Target, a bacterial CBS domain-containing protein: MTKVERWMTKSPVTIEEDATIIEAIHLMKEKKVRRLPVMRKGKFVGLITDRMIKEYTPSKATSLDTWEVHYILSKTPVKEAMNPKPYTVTPDRDLIDAAQLIHDNKLYGLCVVDVKGDLVGILTTTNILEALIAICKNPQACQQ

Starting antibody Fv, with heavy and light chains each numbered sequentially: VH: QVQLQQPGAELVKPGASVKLSCKASGYNFTSEYMHWVKQRPGHGLEWIGEIYPRRDDTNYNEKIQKKATLTADKSSSTAFMQLSSLTSEDSAVYYCARENLREDDVVWGAGTTVTVSS VL: DILLTQSPAILSVSPGERVSFSCRASQSVNKYLHWYQQRTNGSPRLLIKYISQSASGIPSRFSGSGSGTDFTLSINSVESEDIANYYCQQDYGYSSTFGSGTKLEIK

The predicted pose of the binder on its target:
Amino acid sequence: MTKVERWMTKSPVTIEEDATIIEAIHLMKEKKVRRLPVMRKGKFVGLITDRMIKEYTPSKATSLDTWEVHYILSKTPVKEAMNPKPYTVTPDRDLIDAAQLIHDNKLYGLCVVDVKGDLVGILTTTNILEALIAICKNPQACQQ
Amino acid sequence: QVQLQQPGAELVKPGASVKLSCKASGYNFTSEYMHWVKQRPGHGLEWIGEIYPRRDDTNYNEKIQKKATLTADKSSSTAFMQLSSLTSEDSAVYYCARENLREDDVVWGAGTTVTVSS
Amino acid sequence: DILLTQSPAILSVSPGERVSFSCRASQSVNKYLHWYQQRTNGSPRLLIKYISQSASGIPSRFSGSGSGTDFTLSINSVESEDIANYYCQQDYGYSSTFGSGTKLEIK
């Protein structure tokens, strides 16, 4: 069976937990990613996504103007908005099991964490689609 | 402006427990890690652990054998460390320290001297 | 656990001299190596963070350098107020450790 580590994004773009939400937004735009694993001094501590930033942003539920919202986000560290307990998989997990986990929990990706707890990659729905396309363009690979 | 208030001394008997306090002022208590550090007479500094009060997330020095329990009271802006089953080796000064790397600052309390004596 | 070895245990120098404090880590600490000063009966004071960045309010005579596992704190012209113990600290990953310290004395 094909494994998560074969199809995951290795060396994912990460962010420090003390970075601001504005810095996270800029990094997501610069690196063209929708999610960032969050790190504290070399330890994987959580996940922040563009969806989570949107849900955290008070302008949808308050009378604050755009500049007030930007100021608040420029002072808010990522650790205050992140998910500190995101779903993870190990790199040796079967890809189908990771795909099932993404599907069942309505996710768009998983952090890939080894047995020591170290971040080794990120697996996205795009990675899973790429795997399906590559495997099934070879009919022998799709016999199962 | 940032201050960490610790009691100066605690005298306790072997086998007892003590709960050390660290009252914070001058910053948003819930938004910064609070660290605890032990220093025995004639010895260096030993990190005990840290707490993030917003979520009560704790990390401990694994060598300490779960002697310490870190808690925080957000309403009083006070961090606590409970030390249990005290022995003479626990006689030390115990510091709290607030880490804020974005302001380029670590603020230390004056320390609490714990003396374990029969 | 990452061990930090400081040498020598005591440095004795004359006022105005340059002095260097050595700290060696048992494995890589990435950039997470810091230096503290502790005067007699005082709390520790952060001097240098992330190997070489001066902490707020620290005199320019203090500097840090190093890479990998070998790190140095330097005072380019020692003053009498610099009499203290000096500790390196790492806080990489899952725990923090301090070095054993070096005491600075003025002749």

All structures were predicted, and effects on binding were computed from them, not measured.

## Mutant 1: heavy 28 and 33

The heavy chain received threonine in place of Asn28 and leucine in place of Tyr33. Asn28 had no lasting contact with the target, while Tyr33, in CDR-H1, hydrogen-bonded to target Glu17 and packed against Glu17 and Arg40.

With these changes built in, the target was predicted to find the antibody a far looser partner, so the starting design remained the parent. No reliable pose emerged. Leucine lacks tyrosine's ring and hydroxyl, making it the likelier cause, although the changes were not separated.

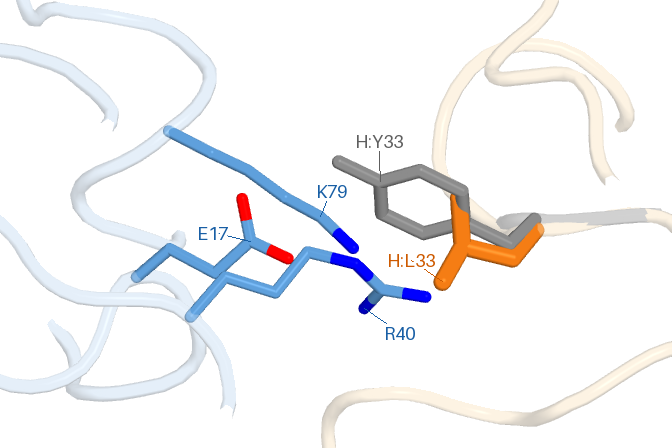
Leucine (orange) in place of heavy Tyr33 (gray), laid onto the parent's pose, with target Glu17, Arg40 and Lys79 in blue. Each close-up shows one of several predicted models, with close polar atoms joined by dashes; the discussion ignores those that don't recur across predictions.

## Mutant 2: heavy 99

Alanine went in place of heavy Glu99, a CDR-H3 residue that formed salt bridges with target Arg40 and Lys41.

Predicted binding trailed that of the parent, and Glu99 stayed. Alanine made no consistent contact, which suggested that these neighboring positive charges needed an acidic partner.

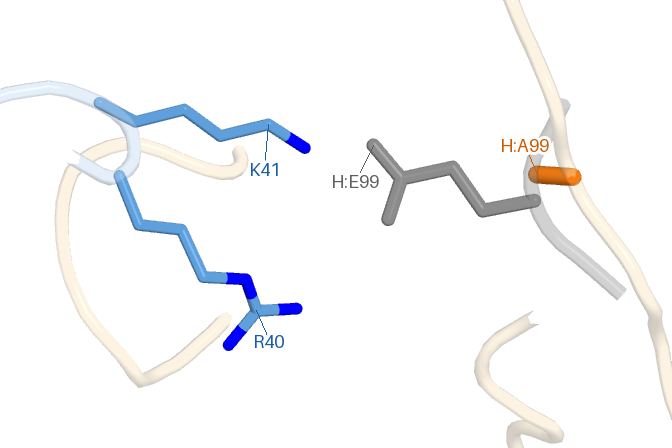
Alanine in place of heavy Glu99, with target Arg40 and Lys41.

## Mutant 3: heavy 59 and light 92

This mutant had serine in place of heavy Asn59 and phenylalanine in place of light Tyr92. Asn59, in CDR-H2, hydrogen-bonded to target Lys43; Tyr92, in CDR-L3, lay against target Lys41 and Gly42.

The pair boosted predicted affinity, and this mutant became the parent. Ser59 still bonded to Lys43 and Phe92 covered the same residues, so the tyrosine hydroxyl appeared dispensable. The contacts did not explain the gain, and neither change could be credited alone.

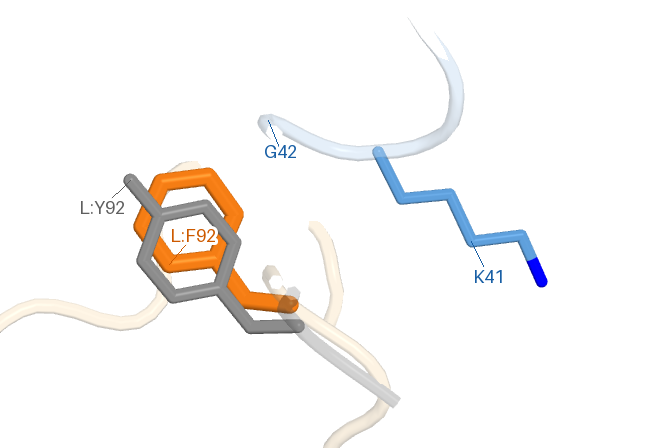
Phenylalanine in place of light Tyr92, with target Lys41 and Gly42.

## Mutant 4: heavy 31 and 55

The heavy chain took aspartate in place of Ser31 and methionine in place of Arg55. Ser31 hydrogen-bonded to target Glu80 and, through its backbone, to Lys79, both in a helix. Arg55 bonded to the backbone of target Lys79 and rested on Pro84.

On this prediction, binding was much weaker, and the parent was kept. Asp31 brought a negative charge close to Glu80, while Met55, whose side chain cannot donate a hydrogen bond, lost steady contact. Repulsion and the lost anchor could both have contributed.

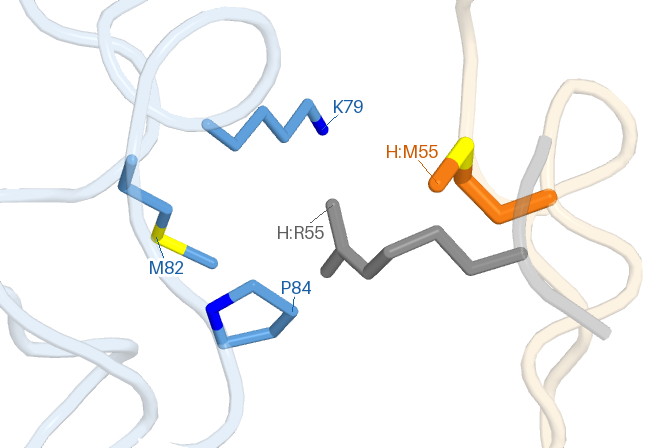
Methionine in place of heavy Arg55, with target Lys79, Met82 and Pro84.

## Mutant 5: light 93

Leucine was put in place of light Gly93, whose backbone hydrogen-bonded to that of target Lys41.

The computed verdict was roughly neutral for binding, and the change was not adopted. Leu93 kept the backbone bond and added packing on target Gly42. Elsewhere, heavy Glu32 gained a salt bridge with target Lys79, but it and heavy Glu99 came near the like-charged target Asp18. Hydrogen bonds from heavy Ser59 to target Lys43 and from light Tyr94 to the target Gly117 backbone disappeared. Gains and losses may have cancelled.

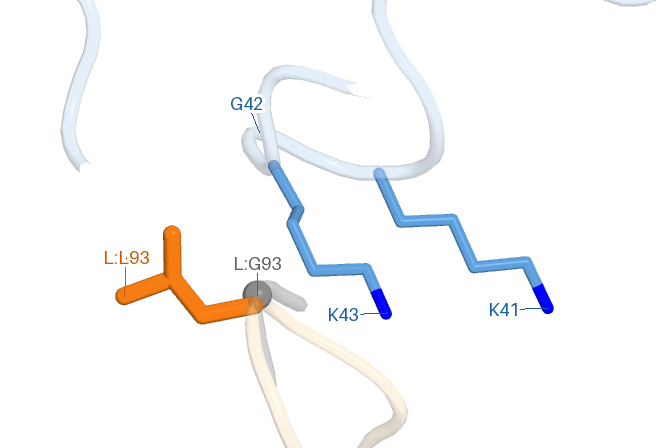
Leucine in place of light Gly93, with target Lys41, Gly42 and Lys43.

## Mutant 6: heavy 33 and 55

The heavy chain carried histidine in place of Tyr33 and tyrosine in place of Arg55. The original residues touched target Glu17 and Arg40, and Lys79 and Pro84, respectively.

The target was expected to hold this antibody far more loosely, so neither change was kept. Tyr55 reproduced arginine's contacts, though without its charge. His33 packed against and hydrogen-bonded to Arg40 but no longer reached Glu17. That loss was a plausible cause, though a cost at position 55 could not be excluded.

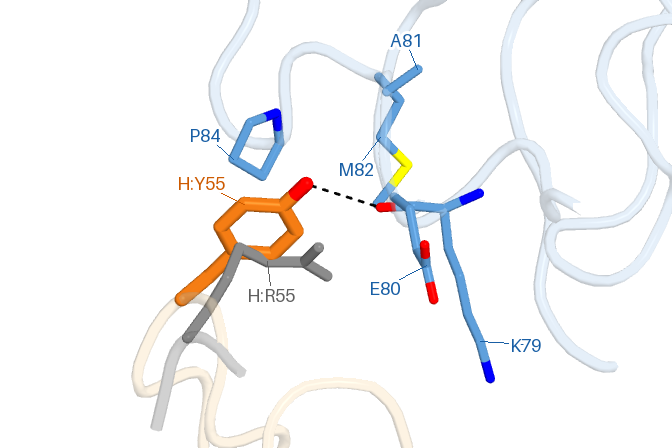
Tyrosine in place of heavy Arg55, with target Lys79, Glu80 and Pro84.

## Mutant 7: heavy 33 and light 94

Alanine in place of heavy Tyr33 was combined with arginine in place of light Tyr94. Tyr33 sat against target Glu17 and Arg40; Tyr94 packed on target Lys43 and hydrogen-bonded to Asp118 and the Gly117 backbone.

Modelled binding fell far behind that of the parent, which was retained. The complex could not be placed with confidence. Removing aromatic rings from both chains probably cost too much packing, and arginine may have been unwelcome beside Lys43.

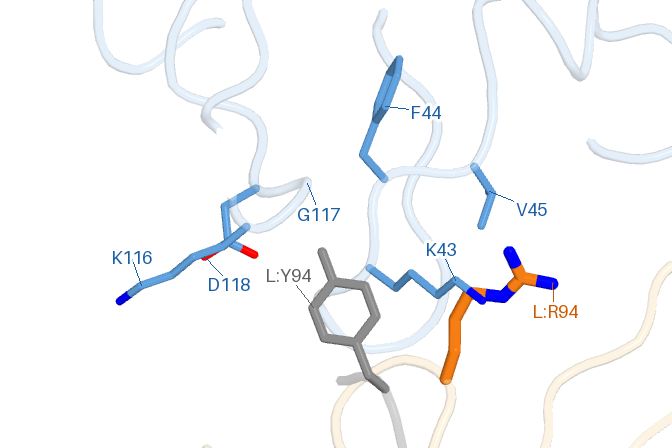
Arginine in place of light Tyr94, laid onto the parent's pose, with target Lys43, Gly117 and Asp118.

## Mutant 8: heavy 54 and light 92

The changes were asparagine in place of heavy Arg54, which packed against target Glu80, and lysine in place of light Phe92, which covered target Lys41 and Gly42.

Together they compromised predicted affinity and were dropped. The shorter Asn54 made no steady contact, and Lys92 only grazed Lys41. A flexible, positive side chain was probably a poor substitute for a ring beside a target lysine, but either change could have been responsible.

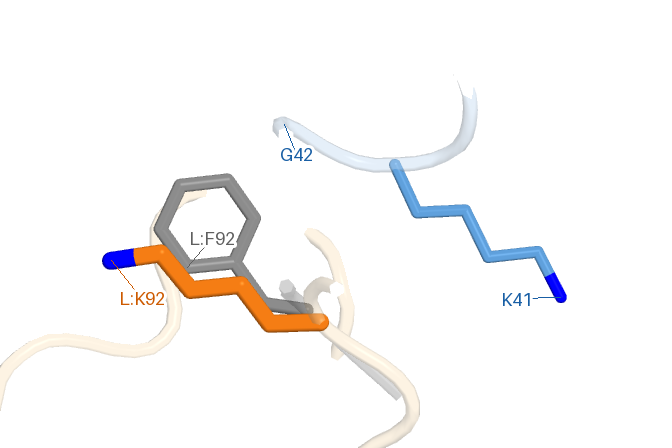
Lysine in place of light Phe92, with target Lys41 and Gly42.

## Mutant 9: light 93

Lysine went in place of light Gly93, whose contact was the backbone hydrogen bond to target Lys41.

By this prediction binding grew stronger, and the mutant became the new parent. Lys93 preserved that bond, packed on target Gly42 and formed a salt bridge with Asp118 in another target loop. Leucine had supplied similar packing without a net benefit, so the charge pairing was the likely source of the gain.

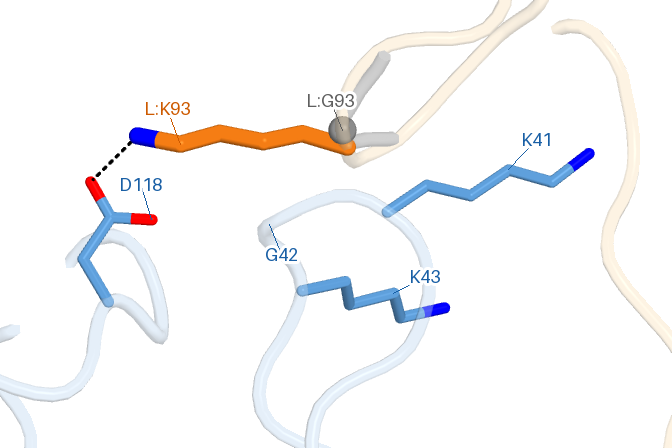
Lysine in place of light Gly93, with target Lys41, Gly42 and Asp118.

## Mutant 10: heavy 31

Glycine was tried in place of heavy Ser31, which hydrogen-bonded to target Glu80 and used its backbone to bond to Lys79.

The change was computed to be about neutral for binding, and serine stayed. Gly31 kept the backbone bond but lost the one to Glu80, while light Tyr94 gained packing on target Asp118. The serine hydroxyl apparently added little.

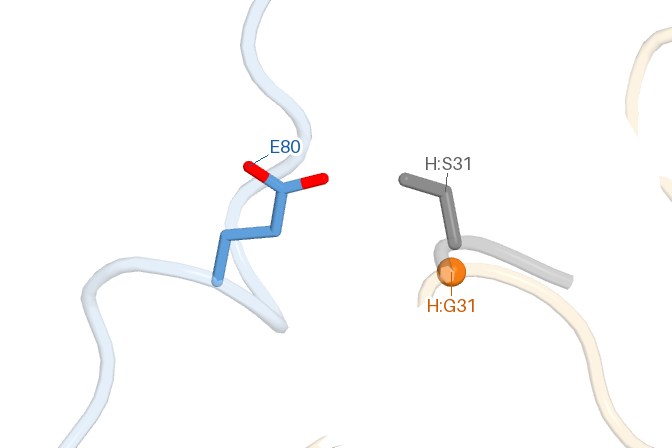
Glycine in place of heavy Ser31, with target Glu80.

## Mutant 11: heavy 33

The only change was arginine in place of heavy Tyr33, the partner of target Glu17 and Arg40.

The target was predicted to find this mutant a looser partner, and tyrosine was retained. Arg33 formed a salt bridge with Glu17 and packed on Arg40, but put its charge near target Arg40 and Lys79. Heavy Leu101 gained packing on target Lys41, while heavy Arg102 lost its bond to the target Asp18 backbone. This patch of mixed charges seemed to suit a neutral, polar ring better than a cation.

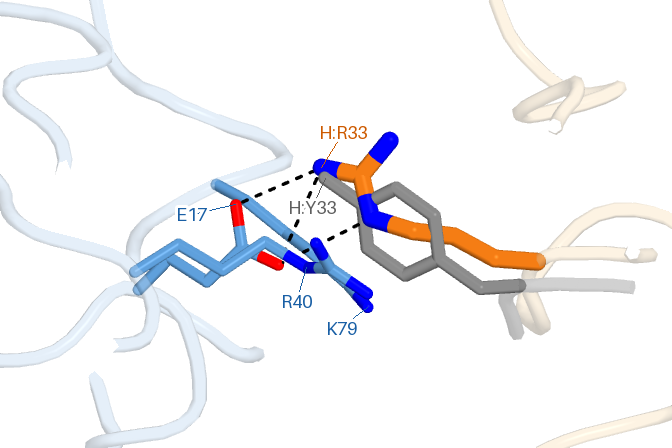
Arginine in place of heavy Tyr33, with target Glu17, Arg40 and Lys79.

## Mutant 12: heavy 99 and light 93

This mutant had aspartate in place of heavy Glu99 and glutamine in place of light Lys93. Glu99 paired with target Arg40 and Lys41; Lys93 bonded to the target Lys41 backbone, packed on Gly42 and paired with Asp118.

Predicted binding lagged behind the parent's, and both changes were discarded. The shorter Asp99 reached Lys41 but not Arg40. Gln93 kept the backbone bond and packing, and added a hydrogen bond to the Gly42 backbone, but lost Asp118. Either missing salt bridge may have mattered.

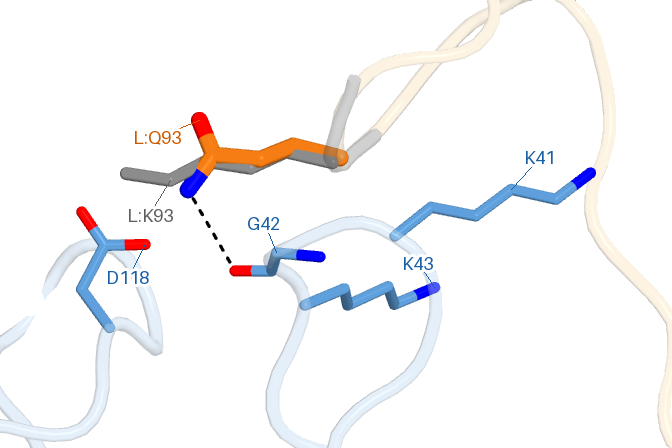
Glutamine in place of light Lys93, with target Lys41, Gly42 and Asp118.

## Mutant 13: light 93

Asparagine went in place of light Lys93, which contacted target Lys41, Gly42 and Asp118.

The change lowered predicted affinity, so lysine stayed. Asn93 retained only the backbone bond to Lys41, supporting the inference that this position benefited from a long, positive side chain.

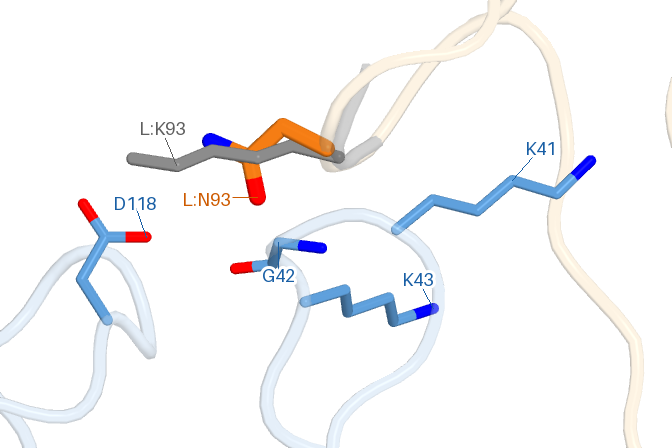
Asparagine in place of light Lys93, with target Lys41, Gly42 and Asp118.

## Mutant 14: heavy 33 and 59

The heavy chain received phenylalanine in place of Tyr33 and glycine in place of Ser59. Tyr33 packed on target Glu17 and Arg40 and hydrogen-bonded to Glu17, whereas Ser59 by now only brushed target Lys43.

In the model, binding was far weaker, and the parent stood. No trustworthy pose was found. Phenylalanine keeps the ring but lacks the hydroxyl, pointing to the Glu17 bond as important, although glycine might also have loosened CDR-H2.

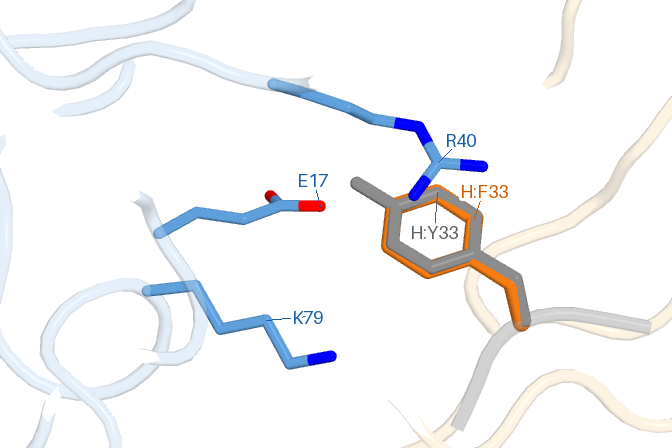
Phenylalanine in place of heavy Tyr33, laid onto the parent's pose, with target Glu17, Arg40 and Lys79.

## The best design

Mutant 9 was the best overall, carrying heavy Ser59, light Phe92 and light Lys93. Its interface was modelled with confidence, and its predicted binding was far better than that of the starting design.

Final sequence: VH: QVQLQQPGAELVKPGASVKLSCKASGYNFTSEYMHWVKQRPGHGLEWIGEIYPRRDDTSYNEKIQKKATLTADKSSSTAFMQLSSLTSEDSAVYYCARENLREDDVVWGAGTTVTVSS VL: DILLTQSPAILSVSPGERVSFSCRASQSVNKYLHWYQQRTNGSPRLLIKYISQSASGIPSRFSGSGSGTDFTLSINSVESEDIANYYCQQDFKYSSTFGSGTKLEIK

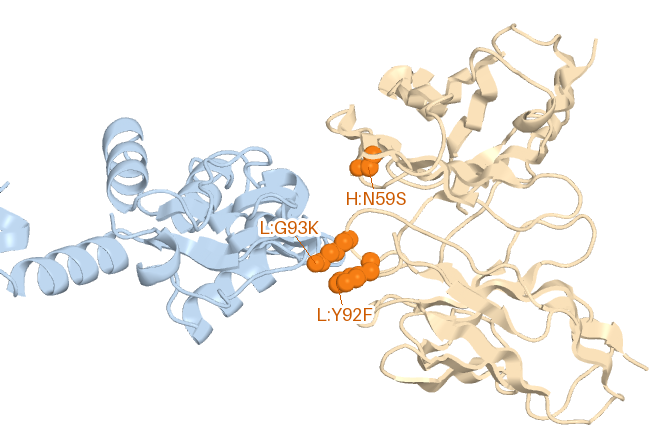
The whole final complex, with the target pale blue, the antibody pale orange and side chains that differ from the start as orange spheres.

## What the predictions favored

Around target Arg40 and Lys41, the predictions favored acidic side chains, notably a glutamate at heavy 99 long enough to reach both. Heavy Glu50 and light Asp91, never varied, also paired with Arg40 and Lys41, respectively. Tyrosine was preferred at heavy 33, where it packed on Arg40 and bonded to Glu17; every mutant lacking it fared worse, although only arginine was tested alone.

Along target Lys41 to Lys43, the favored arrangement was aromatic rings at light 92 and 94, flanking a lysine at light 93 that reached target Asp118. Near target Lys79, Glu80 and Pro84, the arginines at heavy 54 and 55 appeared worth keeping, though each was changed only in combination. Heavy 31 tolerated serine or glycine.

The predictions argued against shortening or neutralizing salt-bridge partners and against placing positive charge beside target Arg40. Less certainly, they disfavored an acid next to target Glu80 or a lysine instead of the ring against target Lys41.